# A nanobody on a MaoC-like dehydratase domain

## How the starting design sits

The target is the N-terminal part of a MaoC-like dehydratase domain-containing protein from unclassified Elusimicrobiota; the sequence shown may be one domain of it. The binder is a nanobody of 120 residues. Every structure and every ranking here is computed, and no measured affinity stands behind any of them.

Target sequence: MTVLTPAQVLAMIPQQRPMRFIEDILEIDEEHIIGTYVWKPEDCAGYSAAGLVVPPFKLIEMSAQVGSVAWCIYQMSLRIPVEEVSQLIGFFTQLEQGVFVHPVRAGETVACQGTFDGEGYFRTNKILSRVEMQVMGGPHDGLAVFSGLISGVWVPKTRSRPRAR

Starting design, the first reference: QVQLQESGGGLVQPGGSLRLSCTASESKAKVFLVGWYRQISGKERELVARILLKSGYTDYSDSVKGRFTITRDNTKNTVYLQMNSLKRGDTAVYYCNAHYAYDGSLSSIWGQGTQVTVSS

In silico complex, binder last:
């Protein structure tokens, strides 16, 4: 079994534009992940009159892509062959203890950290992670954005059904 | 720990050009975002330009758009700020700021600053 690199994990994330909110993985191991994304004007379209504020549900989606999708791909790659991981797709299942703090605007870079602090775990095909997001750089450097407990589950990509013999 | 070394400042006439550089020291940290800031005398430090090292995505303040260009050379751990069509109002101390990840934590660090003076 081969331990996936950040680039390999990124390549396996199923979400695509306009709903891909992870561009880089700075660190990833069994105990944490740090992912980043630069928010763009098109990400904000239709939410505010100026098109400058990131919709809060997209911040939740970023946290899920980092803390449950990407990180769980990595965790599974430590346990099963990468070819088998590539046949699975992960999706968001639960959000608990979600708190929004500072809004994010177009042009801002956000980092999201996932850990198992508190109640977090990885088990077979499910992950529960504590996610914390903050703005990186610019006038709002270091401001907290969002935190919560995010869970995800992995299932086969294909919708195979048992066949009669 | 990451250390930053800035260079390239100096005295130049209006309309002239300068190129600043910011080199990160050898370290285990993953530097991912580098910005140039400036402090005009009597004012707060302000963002000039920034670049994400992996994607090359750049962002500029309105006051420098079209005149300044930020670029990277990841093989030398160096980011450059090319400053063209300089104006007297660009006179300031310019600072490099780098954000990095190390051992599960996010941090930032500032360079020492380099003086840019635009005058005849």
């Amino acid at each position: 079994m081969t331990v996936l690199t950040p680039a390999q994990v990124l390549a396996m994330i199923p979400q695509q534009r306009p709903m891909r909110f992870i561009e880089d993985i700075l660190e990833i191991d069994e105990e944490h992940i740090i992912g980043t994304y630069v928010w763009k004007p098109e990400d904000c379209a239709g939410y505010s009159a100026a098109g400058l504020v990131v919709p809060p549900f997209k911040l939740i989606e970023m946290s899920a892509q980092v803390g449950s999708v990407a990180w769980c791909i990595y965790q599974m790659s430590l346990r099963i062959p990468v070819e088998e991981v590539s046949q699975l797709i992960g999706f968001f299942t639960q959000l608990e203890q979600g708190v929004f703090v500072h809004p994010v605007r177009a042009g801002e870079t956000v980092a999201c950290q996932g850990t198992f602090d508190g109640e977090g775990y990885f088990r077979t095909n499910k992950i529960l992670s504590r996610v914390e997001m903050q703005v990186m750089g610019g006038p709002h450097d270091g401001l907290a954005v969002f935190s919560g407990l995010i869970s995800g589950v992995w299932v086969p990509k294909t919708r195979s059904r048992p066949r009669a013999r | 720990q990451v250390q930053l070394q800035e260079s390239g400042g100096g005295l130049v006439q209006p309309g002239g050009s300068l190129r600043l550089s910011c080199t990160a020291s050898e370290s285990k940290a993953k530097v991912f975002l580098v910005g140039w800031y400036r402090q005009i005398s009597g004012k707060e430090r302000e963002l000039v330009a920034r670049i994400l090292l992996k994607s090359g995505y750049t962002d500029y303040s309105d006051s420098v758009k079209g005149r300044f260009t930020i670029t990277r050379d990841n093989t030398k751990n160096t980011v450059y700020l090319q400053m063209n069509s300089l104006k007297r109002g660009d006179t300031a101390v310019y600072y490099c700021n780098a954000h990095y990840a190390y051992d599960g934590s996010l941090s930032s660090i500032w360079g020492q600053g380099t003086q840019v003076t635009v005058s005849s």

Residue numbers count straight along each chain shown, not by an antibody numbering scheme.

The nanobody lies across target strands rich in acidic residues and reaches a loop around the target's Met136. In CDR1, Lys30 forms a salt bridge with the target's Asp24, Phe32 sits against Leu26 and Met136, and Leu33 also touches Met136. In CDR2, Arg50 hydrogen-bonds through its side chain to the backbone of Gly107, Lys54 pairs with Asp24, and Leu52 and Tyr57 rest on Val38. In CDR3, the backbones of Tyr102, Asp103 and Gly104 hydrogen-bond to Glu27, His99 reaches Met136 and Asp141, and Leu106 fills a patch made by Ile34, Gln134 and Met136.

## CDR1 and the CDR3 turn

The first variant puts glutamate in place of Phe32 in CDR1, and tryptophan in place of Tyr102 and glycine in place of Ser108 in CDR3. It is predicted to bind far worse, and the reference stays. Phe32 had covered the target's Leu26 and Met136, Tyr102 had held Glu27 through its backbone, and Ser108 had only brushed Asp141. With all three changed, the model no longer places the binder reliably. A charged glutamate is probably a poor substitute on a greasy patch, but the three changes cannot be separated.

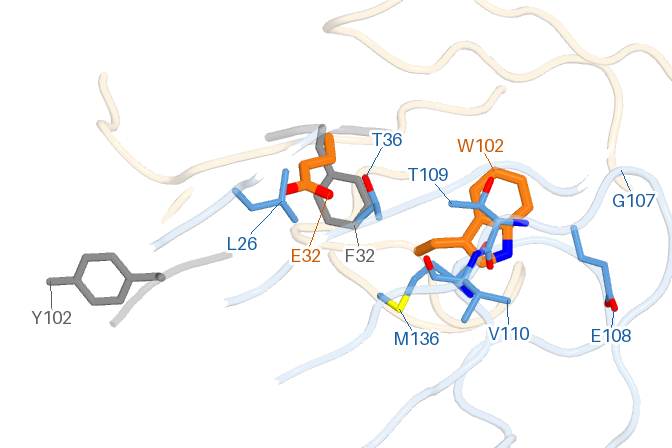
Close-up of glutamate in place of Phe32 and tryptophan in place of Tyr102, laid onto the earlier design's pose, with old side chains gray, new ones orange and target residues, including Leu26 and Met136, blue. Throughout, dashed lines are the polar contacts of just the one model drawn; the discussion ignores those that don't recur across predictions.

The next variant stays in CDR3, with leucine in place of Tyr102, alanine in place of Gly104 and histidine in place of Ser108. It ranks far worse than the reference, which is kept. In the reference, the backbones of residues 102 and 104 hydrogen-bond to the target's Glu27, and that of Gly104 also to Gln113. No dependable placement comes out for the variant. Altering two neighbors in this turn may disturb its shape, though which change matters is unknown.

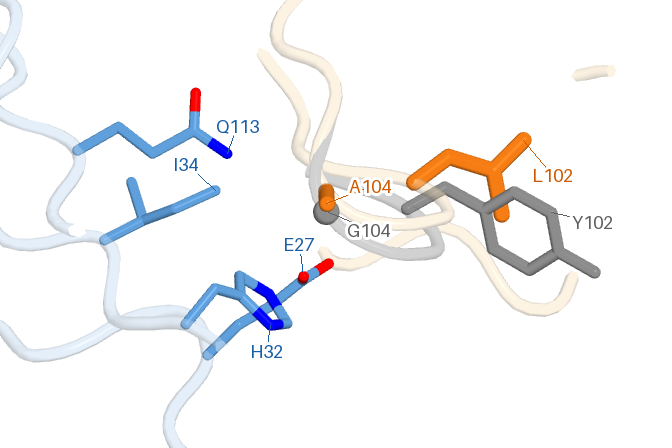
Close-up of alanine in place of Gly104 and leucine in place of Tyr102, with the target's Glu27, His32, Ile34 and Gln113.

A single change follows in CDR1: valine in place of Leu33. Predicted affinity is far lower, so leucine stays. Leu33 rests on the target's Met136, and the model cannot position the valine variant with any certainty. Valine is just as greasy but shorter, so lost reach is a likely, unproven reason.

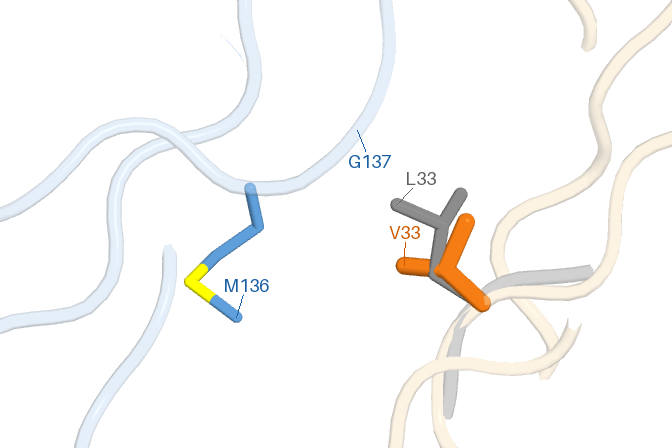
Close-up of valine in place of Leu33, laid onto the earlier design's pose, with the target's Met136 and Gly137.

## The acidic edge and CDR3

Here methionine replaces Lys30 in CDR1, lysine replaces Arg50 in CDR2 and valine replaces Ala101 in CDR3. The combination is predicted to weaken binding greatly, and none of it is carried forward. Lys30 had paired with the target's Asp24, Arg50 had bonded to the backbone of Gly107, and Ala101 had nestled against Leu26 and Glu27. The modelled complex is now too uncertain to read. Methionine cannot offer Asp24 a positive charge, which may contribute, but no single change can be blamed.

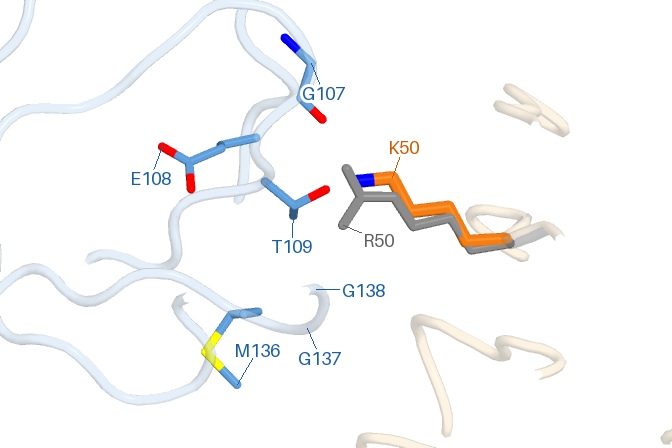
Close-up of lysine in place of Arg50, laid onto the earlier design's pose, with target residues including Gly107, Met136 and Gly138.

Next, valine alone takes the place of Gly104 in CDR3. This variant ranks far worse, and glycine remains in the reference. The backbone of Gly104 had hydrogen-bonded to the target's Glu27 and Gln113; with valine, the predicted placement cannot be trusted. Valine branches right beside the backbone and carries no charge, so it may crowd the turn while offering nothing to the acidic Glu27.

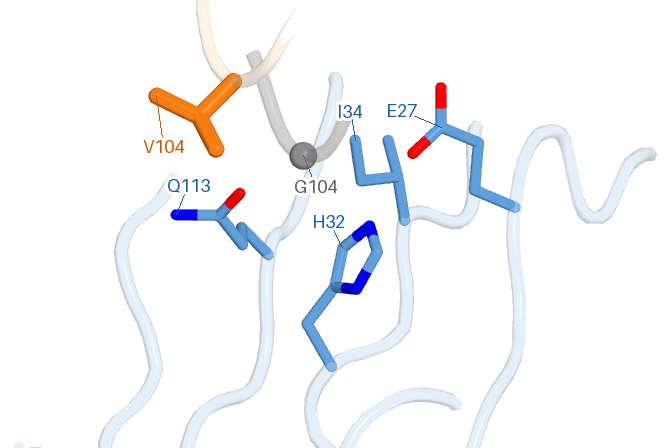
Close-up of valine in place of Gly104, with the target's Glu27, His32, Ile34 and Gln113.

Another variant combines arginine in place of Lys30, alanine in place of His99 and arginine in place of Gly104. It is predicted to bind far better, and all three changes enter the reference. Arg30 keeps the salt bridge with the target's Asp24 and adds a side-chain hydrogen bond to the backbone of Ile25. Ala99 gives up His99's contacts with Asp141 but still touches Met136. Arg104 keeps its backbone bond to Glu27, forms a salt bridge with Glu31 and lies on His32. Added positive charge facing acidic residues is a reasonable explanation, but this variant cannot divide the credit among its changes. Around them, the side chain of Asn97 now bonds to the backbone of Gly138, while Tyr37 trades its bond there for contact with Pro139.

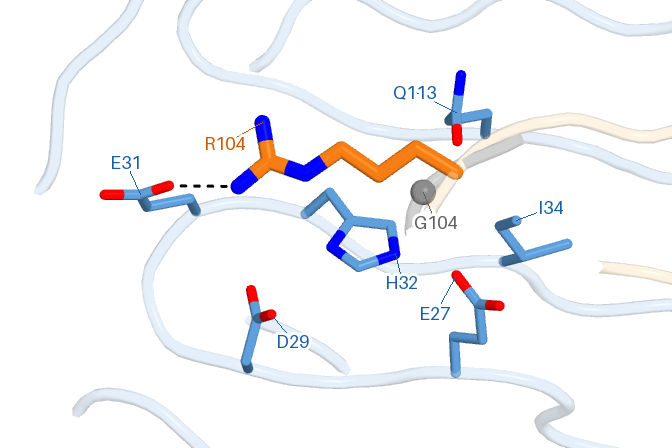
Close-up of arginine in place of Gly104, with the target's Glu27, Asp29, Glu31, His32, Ile34 and Gln113.

From that new reference, leucine replaces Lys54 in CDR2, while glycine replaces both Asn97 and Ala101 in CDR3. Predicted affinity falls far below the reference, which is unchanged. Lys54 had paired with the target's Asp24, Asn97 had bonded to the backbone of Gly138, and Ala101 had sat on Leu26. The variant's pose is unreliable. The trio removes a charge and a polar side chain that the reference uses, a probable cause, though the shares stay unknown.

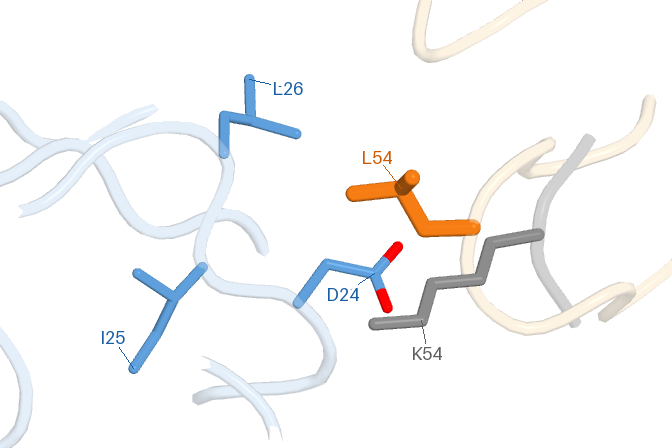
Close-up of leucine in place of Lys54, with the target's Asp24, Ile25 and Leu26.

## The end of CDR3 and the CDR1 aromatic

Tyrosine in place of Ser107, late in CDR3, is the only change in this variant. It ranks better than the reference, and the tyrosine is carried forward. The contacts do not explain why: Ser107 had only grazed the target's Met136 and Asp141, Tyr107 merely skims Met136, and the backbone of neighboring Ser108 even loses a hydrogen bond to Asp141.

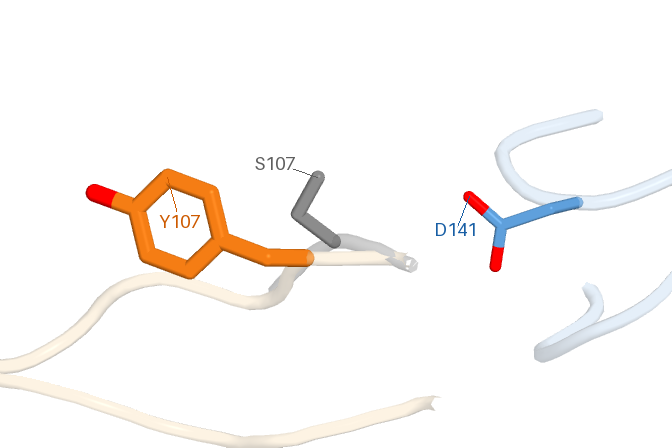
Close-up of tyrosine in place of Ser107, with the target's Asp141.

At position 32 in CDR1, leucine now stands in place of Phe32. The variant is predicted to bind far worse, and phenylalanine stays. Leu32 still covers the target's Leu26 but no longer reaches Met136. Nearby, both Arg30 and Lys54 lose their salt bridges with Asp24. Leucine is greasy but lacks the broad, flat ring, which is probably what this patch misses.

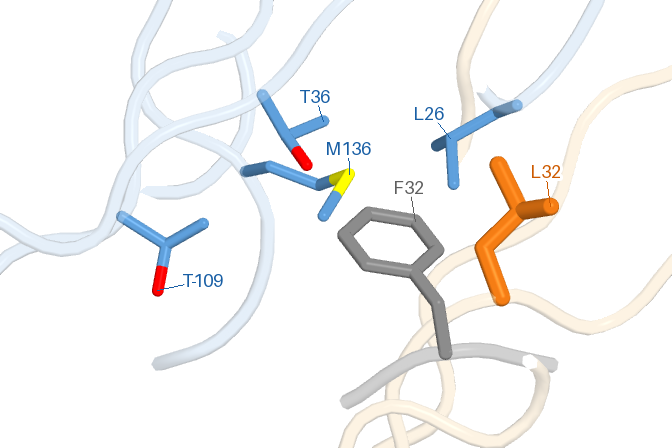
Close-up of leucine in place of Phe32, with the target's Leu26, Thr36, Thr109 and Met136.

Position 104 is then tested alone, with glycine in place of Arg104. Predicted affinity is far lower, and arginine is retained. In the reference, Arg104 forms salt bridges with the target's Asp29 and Glu31 and covers His32. Glycine keeps the backbone bond to Glu27 and regains one to Gln113, yet has no side chain to meet the acids. Lost charge pairing is the likely reason, and this variant isolates the value of arginine here.

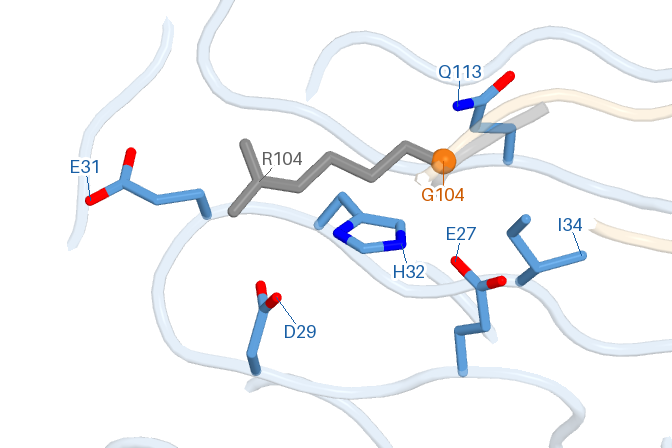
Close-up of glycine in place of Arg104, with the target's Glu27, Asp29, Glu31, His32, Ile34 and Gln113.

Isoleucine in place of Phe32 returns to the CDR1 aromatic. It ranks far worse, leaving the reference as it was. Phe32 spans the target's Leu26 and Met136, whereas the isoleucine variant gets no placement firm enough to interpret. As with leucine, the change keeps the greasy character but removes the ring, so aromatic surface again seems to be what is missing.

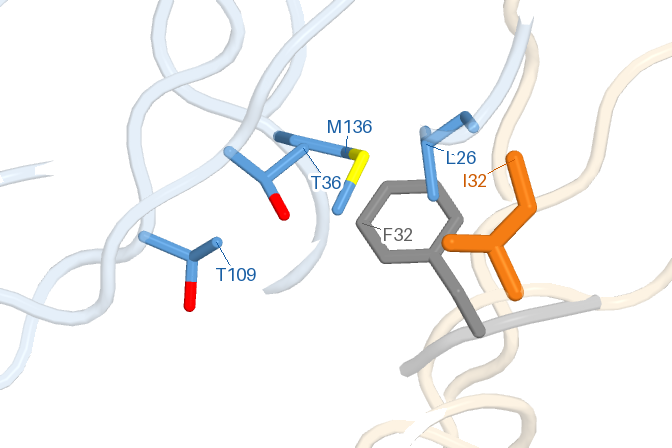
Close-up of isoleucine in place of Phe32, with the target's Leu26, Thr36, Thr109 and Met136.

In CDR3, glutamine is put in place of Leu106. This is predicted to weaken binding by a large margin, and leucine stays. Leu106 touches the target's Ile34, Ala111, Gln134 and Met136; Gln106 keeps only Gln134 and Met136. A polar side chain probably suits this largely greasy pocket poorly.

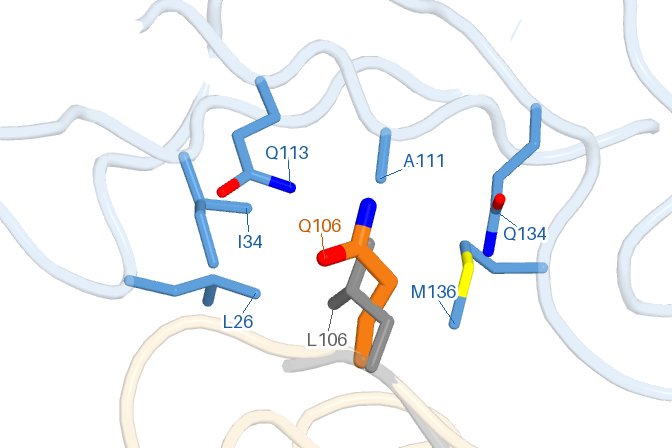
Close-up of glutamine in place of Leu106, with the target's Leu26, Ile34, Ala111, Gln113, Gln134 and Met136.

## The CDR2 face and its neighbors

Three changes come together in the next variant: leucine in place of Arg30, tyrosine in place of Arg50 and threonine in place of Asn97. It is predicted to bind far worse, and the reference keeps all three original residues. Arg30 had paired with the target's Asp24, while Arg50 and Asn97 had used their side chains to bond to the backbones of Gly107 and Gly138. No convincing pose replaces these. Removing two positive charges from an interface with an acidic target edge is a plausible cause, but the changes are not separated.

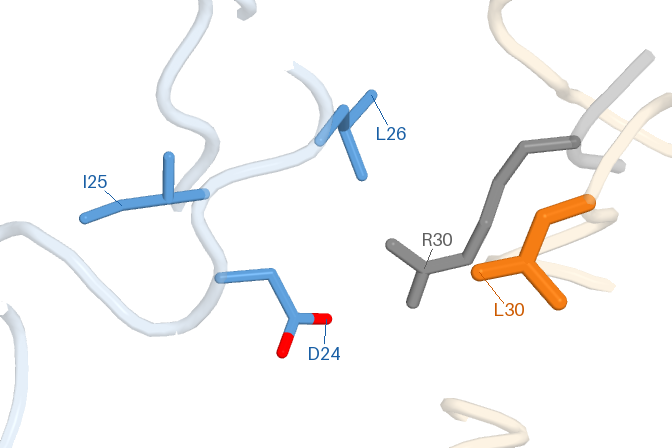
Close-up of leucine in place of Arg30, with the target's Asp24, Ile25 and Leu26.

In CDR2, aspartate alone takes the place of Leu52. The variant ranks better, and Asp52 joins the reference. It still touches the target's Val38, as Leu52 did. Elsewhere, the side chain of Arg30 bonds to the backbone of Leu26, Phe32 gains Thr109, and Ser55 gains Glu23. These gains fit the result, but nothing at position 52 itself shows why an acid should beat leucine beside a valine.

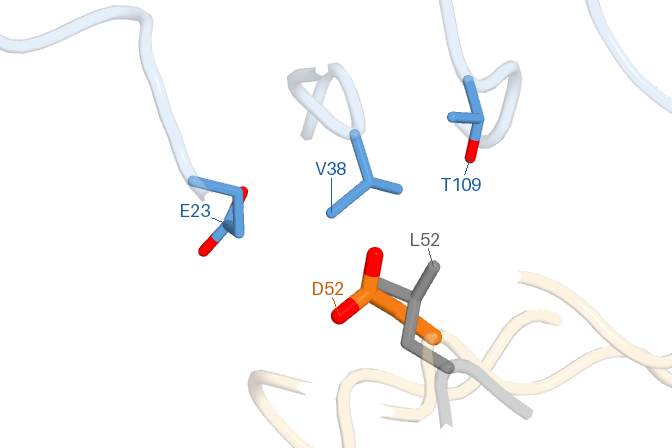
Close-up of aspartate in place of Leu52, with the target's Glu23, Val38 and Thr109.

Tyrosine in place of Asp103 probes the CDR3 turn. Predicted affinity is essentially unchanged, and the reference keeps aspartate. Either residue hydrogen-bonds to the target's Glu27 through its backbone. Because that bond does not depend on the side chain, the swap probably costs little.

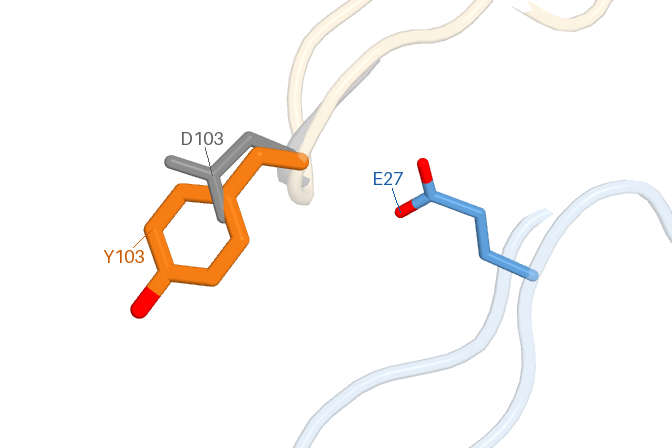
Close-up of tyrosine in place of Asp103, with the target's Glu27.

Two residues earlier, proline is placed where Ala101 was. This variant is predicted to bind far worse, and alanine stays. Pro101 still touches the target's Leu26 and adds Glu27, but Arg30 loses its salt bridge with Asp24 and its contact with Leu26. Proline stiffens the backbone, which may shift the loop and its surroundings; more contact at one position does not make up for that.

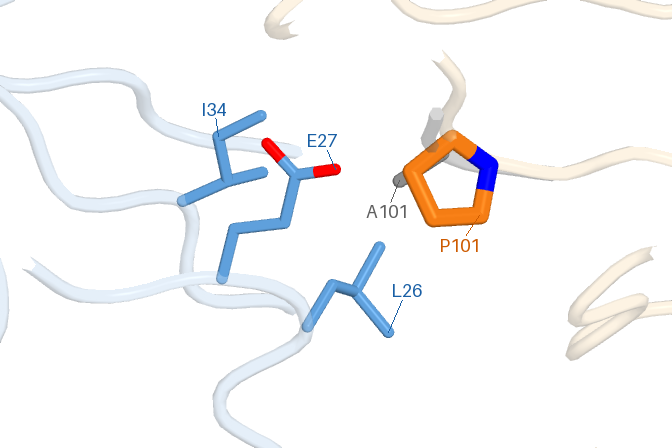
Close-up of proline in place of Ala101, with the target's Leu26, Glu27 and Ile34.

Phenylalanine in place of Tyr107 removes just a hydroxyl group. The variant ranks about level with the reference, and tyrosine is kept. Both side chains barely meet the target's Met136, so the hydroxyl appears to contribute little.

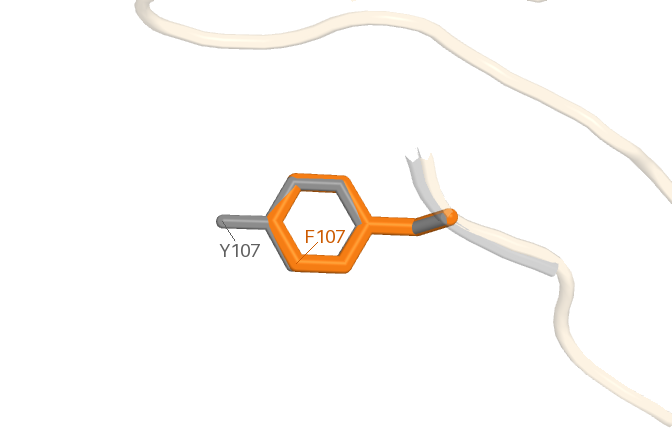
Close-up of phenylalanine in place of Tyr107, where no target residue is close enough to be drawn.

In CDR2, lysine goes in place of Tyr57. Predicted affinity drops far below the reference, which keeps its tyrosine. Tyr57 rests on the target's Val38 and Lys40. Lys57 gains a salt bridge with Glu23 but lies near the like-charged Lys40, while Arg30 loses its pairing with Asp24 and Asp52 its contact with Val38. Repulsion from Lys40, along with the lost aromatic surface, probably outweighs the new pairing.

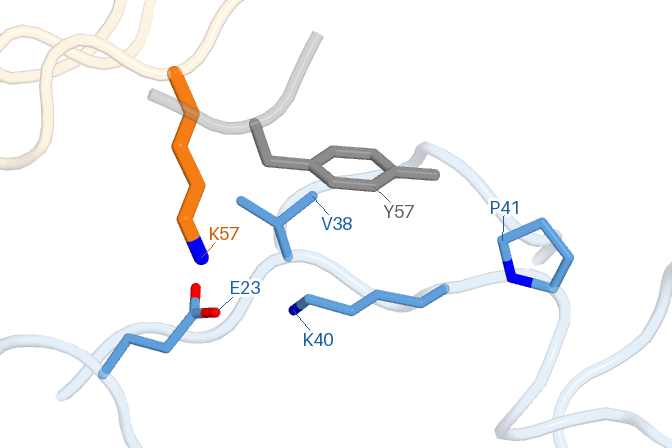
Close-up of lysine in place of Tyr57, with the target's Glu23, Val38, Lys40 and Pro41.

## The final design

The best design overall is the reference as it now stands. It carries Arg30, Asp52, Ala99, Arg104 and Tyr107, is predicted to bind far better than the starting design, and has a confidently modelled interface.

Final design: QVQLQESGGGLVQPGGSLRLSCTASESKARVFLVGWYRQISGKERELVARIDLKSGYTDYSDSVKGRFTITRDNTKNTVYLQMNSLKRGDTAVYYCNAAYAYDRSLYSIWGQGTQVTVSS

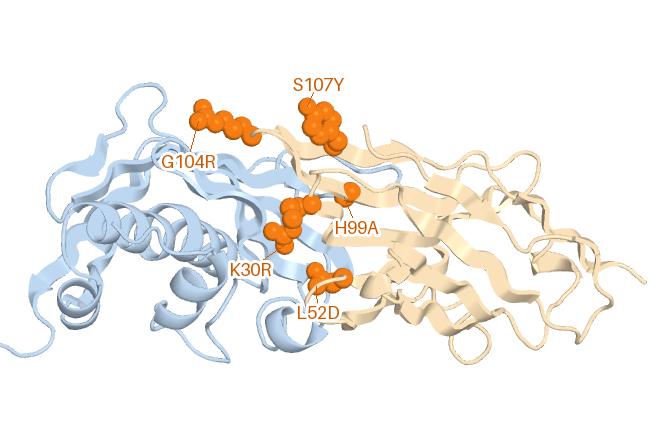
The whole final complex, with the target pale blue, the binder pale orange and the side chains that differ from the start shown as orange spheres.

## What this target wants from a binder

The predictions favor positive charge facing the target's acidic edge. The clearest case is position 104, where arginine meets Asp29 and Glu31, and glycine in its place ranks far worse. Valine there also fails in the starting design. Basic residues at 30 and 54 pair with Asp24; their uncharged replacements were tried only alongside other changes, so their individual weight is unsettled. Positive charge is not welcome everywhere: near Lys40, the predictions prefer Tyr57 to lysine.

Around Leu26 and Met136, they favor a greasy surface of the right shape. Position 32 calls for phenylalanine, since neither leucine nor isoleucine suffices. Position 33 favors leucine over the shorter valine, and position 106 favors leucine over polar glutamine.

In CDR3, Ala101 is best kept small and free of proline; valine and glycine there were tested only in combinations. Position 103 tolerates aspartate or tyrosine, while position 107 does better with tyrosine than serine and about equally well with phenylalanine. Aspartate at 52 is favored over leucine, though the contacts leave the reason open.

Arg50 and Asn97 bond to the backbones of Gly107 and Gly138 and are sensible to keep, but their replacements were never tested alone. Nor was alanine at 99, which arrived with two other changes. The same caution covers positions 102 and 108.